The target was a DUF3887 domain-containing protein from Flavobacteriaceae.

Target sequence: MKTTARANKWLCFVFFSIVTATPTFSQSDEIVLKQRANAMHEALKSSDENDWKVYIKANYSKKMIEKYDMSRHIEMFERLHKDFSDSQISSLEVKNDKVLMEIERNNDKHLVTFDISYDATDDYKFNGFSIEAGEL

Starting minibinder sequence: MKRSAEEIRRVIRKVVERALKLPVEELDVRPTEKENVYDVFARASDGKTHHFDVLHFPANDPNDNSFMIYPRDLSGGGYIMVLVGFDD

Structure prediction before any mutation:
Amino acid sequence: MKTTARANKWLCFVFFSIVTATPTFSQSDEIVLKQRANAMHEALKSSDENDWKVYIKANYSKKMIEKYDMSRHIEMFERLHKDFSDSQISSLEVKNDKVLMEIERNNDKHLVTFDISYDATDDYKFNGFSIEAGEL
Amino acid sequence: MKRSAEEIRRVIRKVVERALKLPVEELDVRPTEKENVYDVFARASDGKTHHFDVLHFPANDPNDNSFMIYPRDLSGGGYIMVLVGFDD
């Protein structure tokens, strides 16, 4: 009798269902994102333009790199260096599809948060960010 | 960059409202001697006039932009708003 073929069809269907249940975000992805954020802060503290270039090339997504000439990226980093060269990370979370890096400036103890967008399709590289102070 | 003054003012209003988290009732955008640097005065719904130094970083695509927005003494603080990779 040919009834054994039906069980095989059920097994194939279950196999495809298991594959689609794979998590979209893993603990190793969180580690990579936190490493990219820590490296960004280290780059911001450096006064060496080559450290900024190395960071950008390694950690900005292709889409983000291509938005600006490298000289424009360096201009933006130079301003961030001026603002955050004397600072430390007070917290670092991956939450709501963002990296939230809280930085305390040593000179005025002001806390700011880098709200960082990333591209999961480009090795979780950074796609952009905003910085907003806690209070206006 | 080929944006008109009116287009730049419209984008700066959006960015300033995001920074303040308040509607802006009056906006005065003054170009400076430095290209892409603006002296901005915004009267928000809180009744205060906020003074910003606005740096615009035009992208290779004119529809993409980055901004750095720095409050001046009028609002107190010393906070910073930076939008890198901001899509208009």

All structures and all effects of mutation were inferred from computational predictions, and none was measured.

## Mutant 1

Relative to the starting design, the first template, mutating binder phenylalanine 57 to leucine and alanine 59 to aspartate seemed to strongly disfavor predicted complex formation. Phe57 had rested against target Arg72, Glu75 and Met76, and Ala59 against target Tyr68. The mutant could not be placed reliably, leaving the cause unresolved.

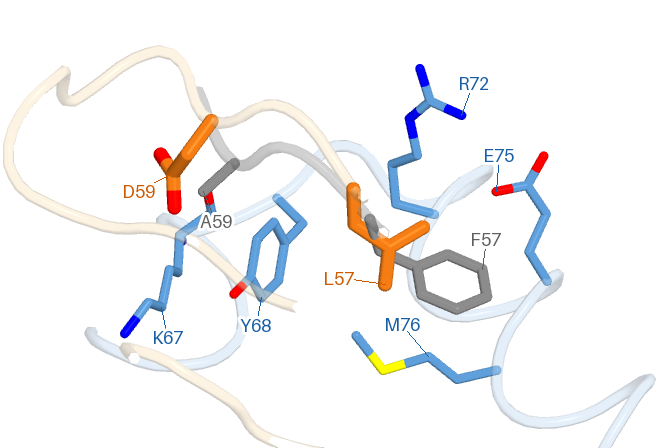
Phenylalanine 57 to leucine and alanine 59 to aspartate (old side chains gray, new orange), with target Tyr68, Arg72, Glu75 and Met76 in blue. Dashes in these pictures mark polar contacts in a single prediction; the discussion ignores those that don't recur across predictions.

## Mutant 2

Mutating alanine 19 to methionine and phenylalanine 86 to lysine made predicted binding stronger, and both were kept. Neither helical Met19 nor the old loop residue Phe86 engaged the target steadily. Lys86, however, formed a salt bridge and a hydrogen bond with target Asp115 and lay along target Gly128, Phe129 and Ser130, making it the likelier contributor.

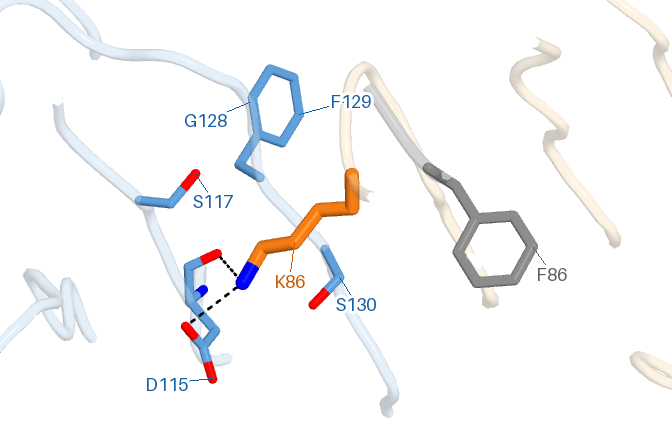
Phenylalanine 86 to lysine, with target Asp115 and Gly128 to Ser130.

## Mutant 3

The mutant combining arginine 9 to glutamate with methionine 81 to phenylalanine was judged equivalent in predicted binding, and the template stood. Binder position 9 made no lasting contact, while either side chain at 81 leaned on target Glu132.

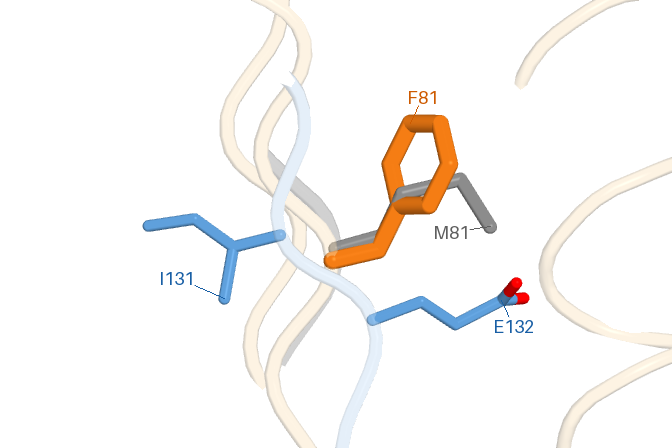
Methionine 81 to phenylalanine, with target Ile131 and Glu132.

## Mutant 4

After mutation of leucine 55 to tyrosine and alanine 59 to glycine, the modelled interface was plausibly more stable, and this became the template. Tyr55, in the third strand, met target Arg79 as leucine had, and binder Phe57 now reached it too. Gly59 only grazed target Lys67 and Tyr68. Aromatic rings suit the flat face of arginine, which may explain the gain, although neither mutation was isolated.

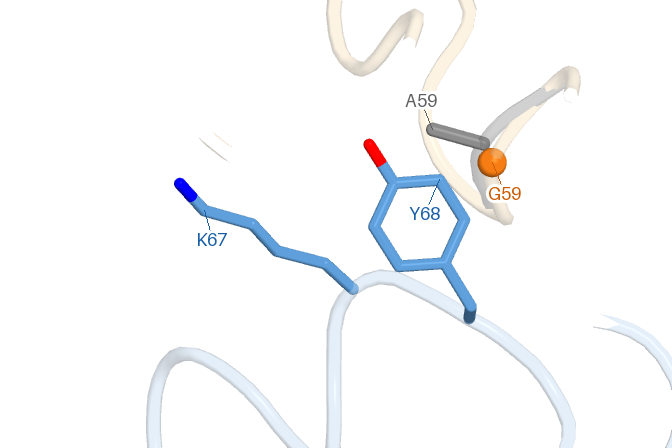
Alanine 59 to glycine, with target Lys67 and Tyr68.

## Mutant 5

With proline 58 to alanine and tyrosine 79 to arginine, the binder was predicted to bind more avidly, and both were carried forward. Ala58 kept the backbone hydrogen bond to target Arg72, while binder Arg79 gave up packing against target Ala133. The benefit may have been indirect: binder Tyr55 gained a hydrogen bond to target Arg79, and binder Val82 settled against target Phe129.

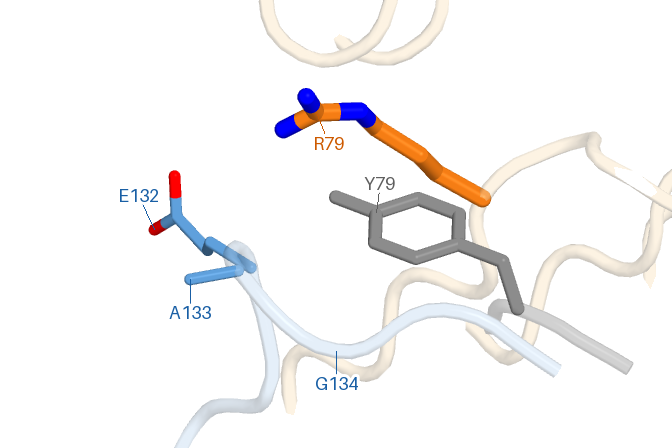
Tyrosine 79 to arginine, with target Glu132, Ala133 and Gly134.

## Mutant 6

Mutating alanine 58 to valine and leucine 83 to arginine seemed to heavily disfavor the predicted complex, and both were dropped. Binder position 83 remained peripheral, but Val58 lost the backbone hydrogen bond to target Arg72. A side chain branching close to the backbone may fit poorly here.

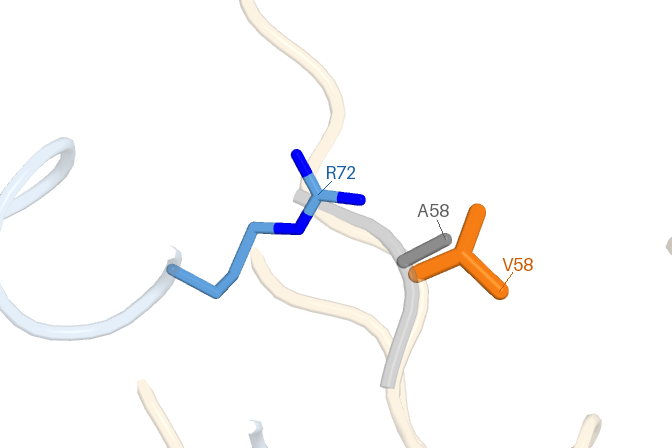
Alanine 58 to valine, with target Arg72.

## Mutant 7

Together, alanine 58 to proline, asparagine 65 to valine and tyrosine 70 to arginine made predicted binding much weaker, and none was kept. Tyr70, in the fourth strand, had hydrogen-bonded to target Asp83. Arg70 formed a salt bridge there but brought its charge near target Arg79, a plausible source of repulsion. Pro58 lacked the bond to target Arg72, although the backbone of Val65 gained one to target Tyr68.

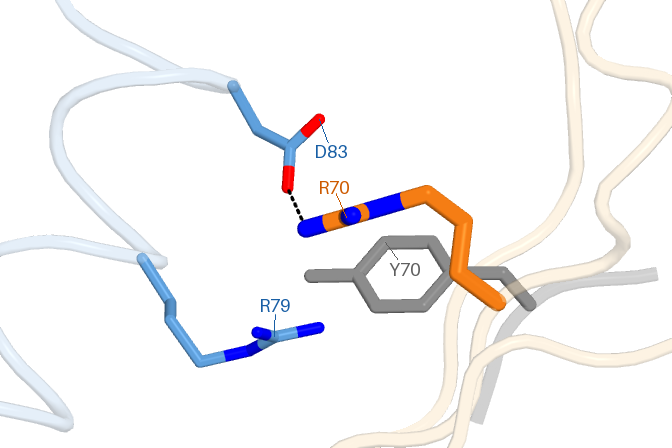
Tyrosine 70 to arginine, with target Arg79 and Asp83.

## Mutant 8

The mutant carrying serine 66 to arginine and glycine 77 to proline was judged far worse in predicted binding and was discarded. Ser66 had hydrogen-bonded to target Tyr68, and Gly77 had brushed target Glu135. No dependable arrangement emerged, so crowding by arginine and loop strain from proline remained conjectures.

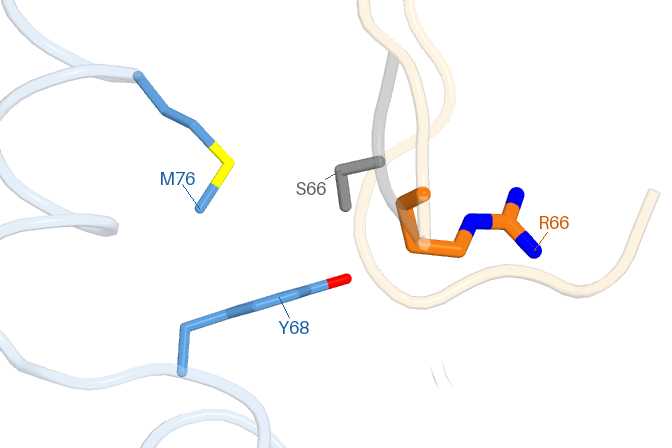
Serine 66 to arginine, with target Tyr68 and Met76.

## Mutant 9

After arginine 18 to lysine, methionine 81 to tyrosine and glycine 85 to aspartate, the modelled interface was plausibly less stable, and the template stood. Lys18 and Tyr81 preserved the contacts with target Glu132. Asp85 replaced a backbone hydrogen bond to target Lys67 with a salt bridge, but neighboring binder Lys86 lost its bond to target Ser117, suggesting a disturbed loop.

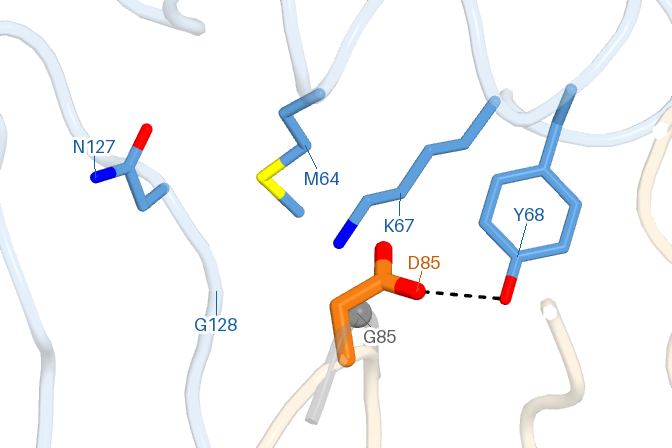
Glycine 85 to aspartate, with target Met64, Lys67 and Tyr68.

## Mutant 10

With asparagine 60 to leucine and lysine 86 to methionine, the binder was expected to bind far less avidly, and both were rejected. Leu60 lost the hydrogen bond to the backbone of target Glu66. Met86 still touched target Gly128 and Phe129 but forfeited the polar links to target Asp115 and Ser117. Nonpolar bulk apparently could not replace these interactions, although the two losses were not separated.

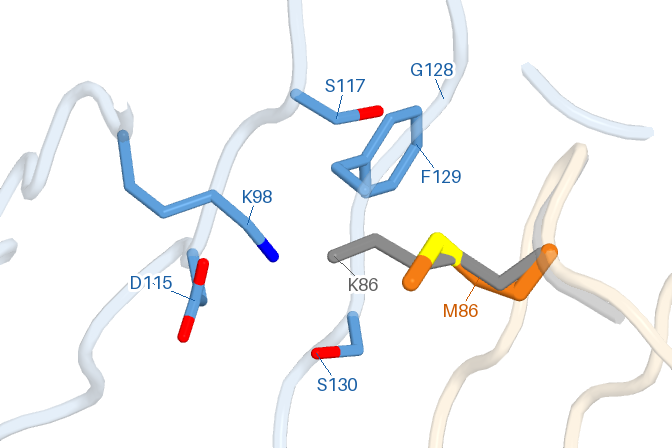
Lysine 86 to methionine, with target Asp115, Ser117, Gly128 and Phe129.

## Mutant 11

Mutating tyrosine 55 to aspartate and leucine 83 to methionine seemed to sharply disfavor predicted complex formation, leaving the template unchanged. Met83, like leucine, scarcely met the target. Asp55 exchanged packing and a hydrogen bond with target Arg79 for a salt bridge. Covering this arginine may matter more than pairing its charge.

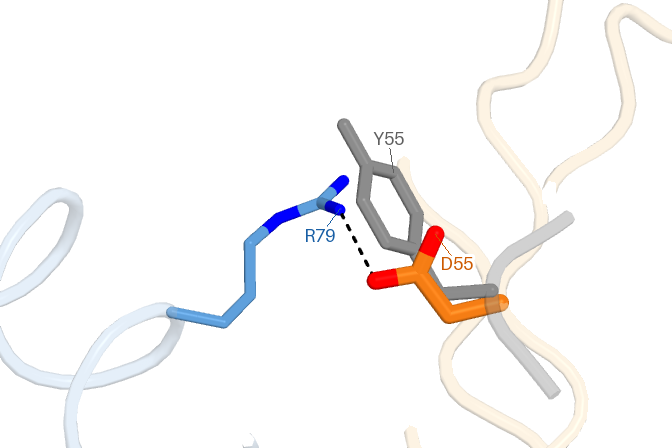
Tyrosine 55 to aspartate, with target Arg79.

## Mutant 12

Tyrosine 70 to arginine, with methionine 81 to tyrosine, made predicted binding much weaker, and neither was retained. Tyr81 kept the contact with target Glu132. As in mutant 7, Arg70 paired with target Asp83 but approached target Arg79, while binder Tyr55 shifted its hydrogen bond to target Glu75. The recurrence pointed to positive charge at 70 as a liability.

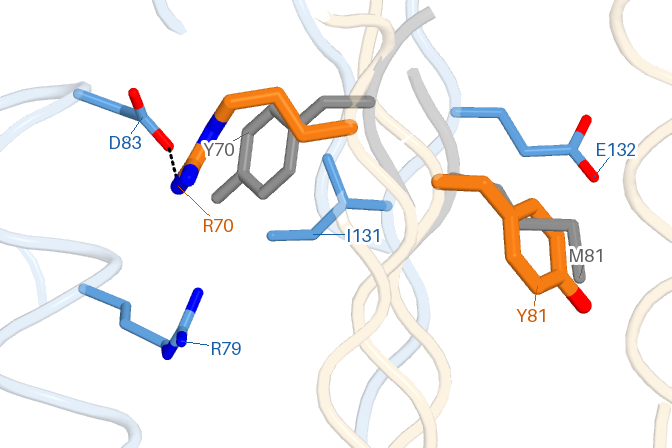
Tyrosine 70 to arginine and methionine 81 to tyrosine, with target Arg79, Asp83 and Glu132.

## Mutant 13

The mutant combining alanine 58 to proline, leucine 74 to lysine and methionine 81 to phenylalanine was judged better in predicted binding and became the template. Pro58 added packing against target Arg72 while keeping the backbone hydrogen bond. Lys74 had no steady partner, and Phe81 met target Glu132 as methionine had. Proline may therefore have contributed, and its companions probably explained the decline of mutant 7.

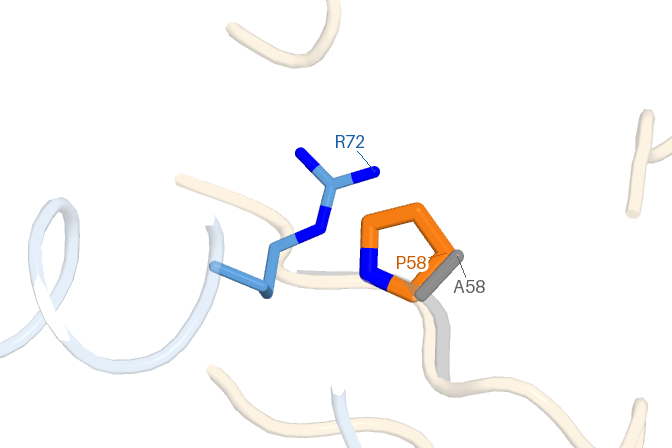
Alanine 58 to proline, with target Arg72.

## Mutant 14

After phenylalanine 57 to leucine and asparagine 65 to threonine, the modelled interface was plausibly far less stable, and both were abandoned. The backbone of Thr65 gained a hydrogen bond to target Tyr68, but Leu57 reached only target Met76, and binder Pro58 lost hold of target Arg72. Consistent with mutant 1, leucine seemed too small to span this helical surface.

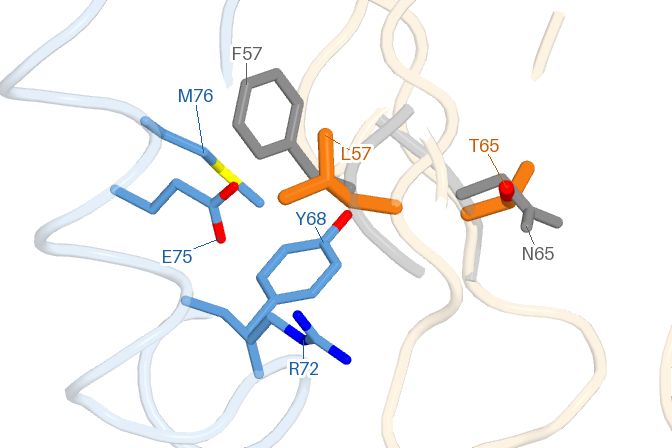
Phenylalanine 57 to leucine and asparagine 65 to threonine, with target Tyr68, Arg72, Glu75 and Met76.

## Mutant 15

With asparagine 60 to histidine and asparagine 65 to isoleucine, the binder was predicted to bind much less avidly, and the template stood. His60 preserved the contacts with target Glu66, Lys67 and Tyr68 and added a hydrogen bond to target Asp69, while position 65 stayed marginal. The contacts did not explain this result.

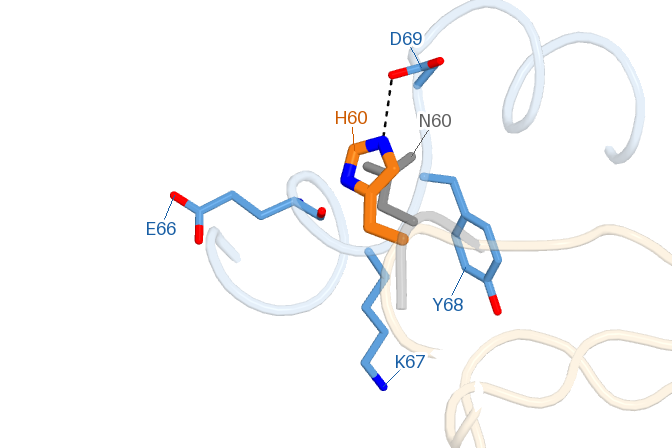
Asparagine 60 to histidine, with target Glu66, Lys67, Tyr68 and Asp69.

## Mutant 16

Mutating proline 58 to valine and lysine 86 to tyrosine seemed to strongly disfavor the predicted complex, and neither was adopted. Val58 again lost the bond to target Arg72. Tyr86, like the original phenylalanine, found no lasting contact, surrendering the salt bridge to target Asp115. Either loss could have been responsible.

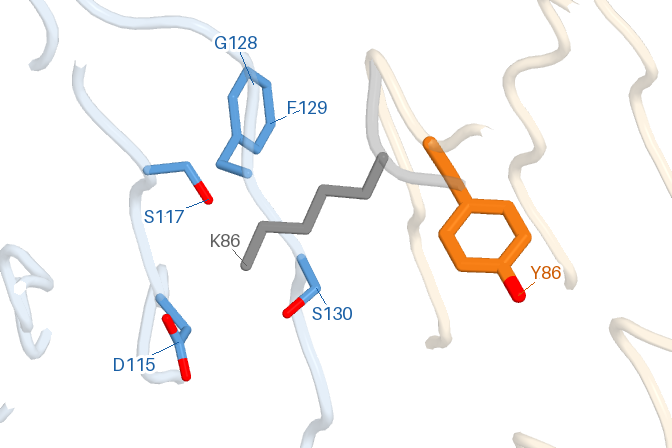
Lysine 86 to tyrosine, with target Asp115 and Gly128 to Ser130.

## Mutant 17

Tyrosine 70 to phenylalanine, isoleucine 80 to leucine and leucine 83 to glutamate together made predicted binding weaker, and were not kept. Phe70 still lay against target Arg79 and Asp83 but, lacking a hydroxyl, lost the hydrogen bond to the latter, a possible cause. Leu80 moved from target Asp83 toward Ile131 and Ala133, and binder Glu83 remained peripheral.

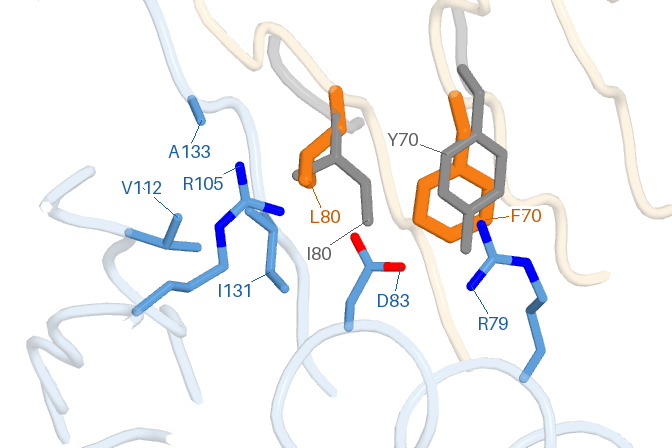
Isoleucine 80 to leucine and tyrosine 70 to phenylalanine, with target Arg79, Asp83, Ile131 and Ala133.

## Final design and target preferences

Mutant 13 was the best overall, with a confidently modelled interface and far stronger predicted binding than the starting design. It differed from the start by Met19, Tyr55, Gly59, Lys74, Arg79, Phe81 and Lys86.

Final sequence: MKRSAEEIRRVIRKVVERMLKLPVEELDVRPTEKENVYDVFARASDGKTHHFDVYHFPGNDPNDNSFMIYPRDKSGGGRIFVLVGKDD

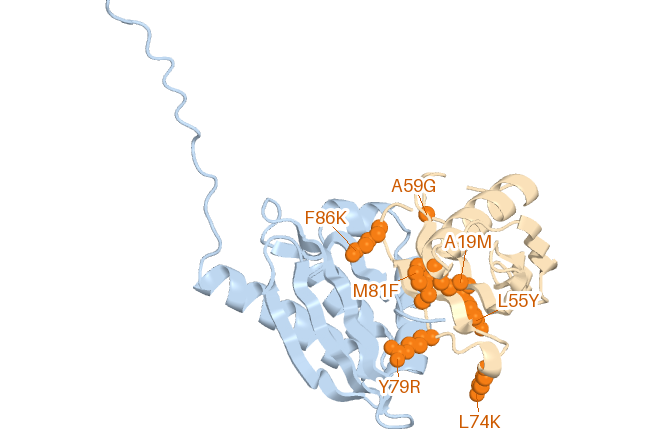
The whole final complex, with the target pale blue, the binder pale orange and side chains differing from the start as orange spheres.

Along the target's helical face, the predictions favored aromatic binder residues: Phe57 across target Arg72, Glu75 and Met76, Tyr55 against target Arg79, and Tyr70 donating a hydrogen bond to target Asp83. Proline or alanine suited binder position 58, beside target Arg72, while binder Asn60 and Ser66 supplied compact polar contacts to target Glu66, Lys67 and Tyr68.

Binder Val82 and Val84 paired their backbones with the target strand at Ile131 and Phe129 and, with binder Met68, provided hydrophobic packing, although these three were never varied. Flanking that pairing, the models placed positive charge at binder positions 18 and 86, facing target Glu132 and Asp115, and accepted methionine or phenylalanine at 81.

Although mutations were never tested singly, the predictions argued against leucine at binder position 57, valine at 58, arginine at 70, uncharged residues at 86, and replacing Asn60 or Asn65. New salt bridges from positions 55, 70 or 85 accompanied weaker predicted binding, so the models favored adding charge only where existing packing and hydrogen bonds were largely preserved.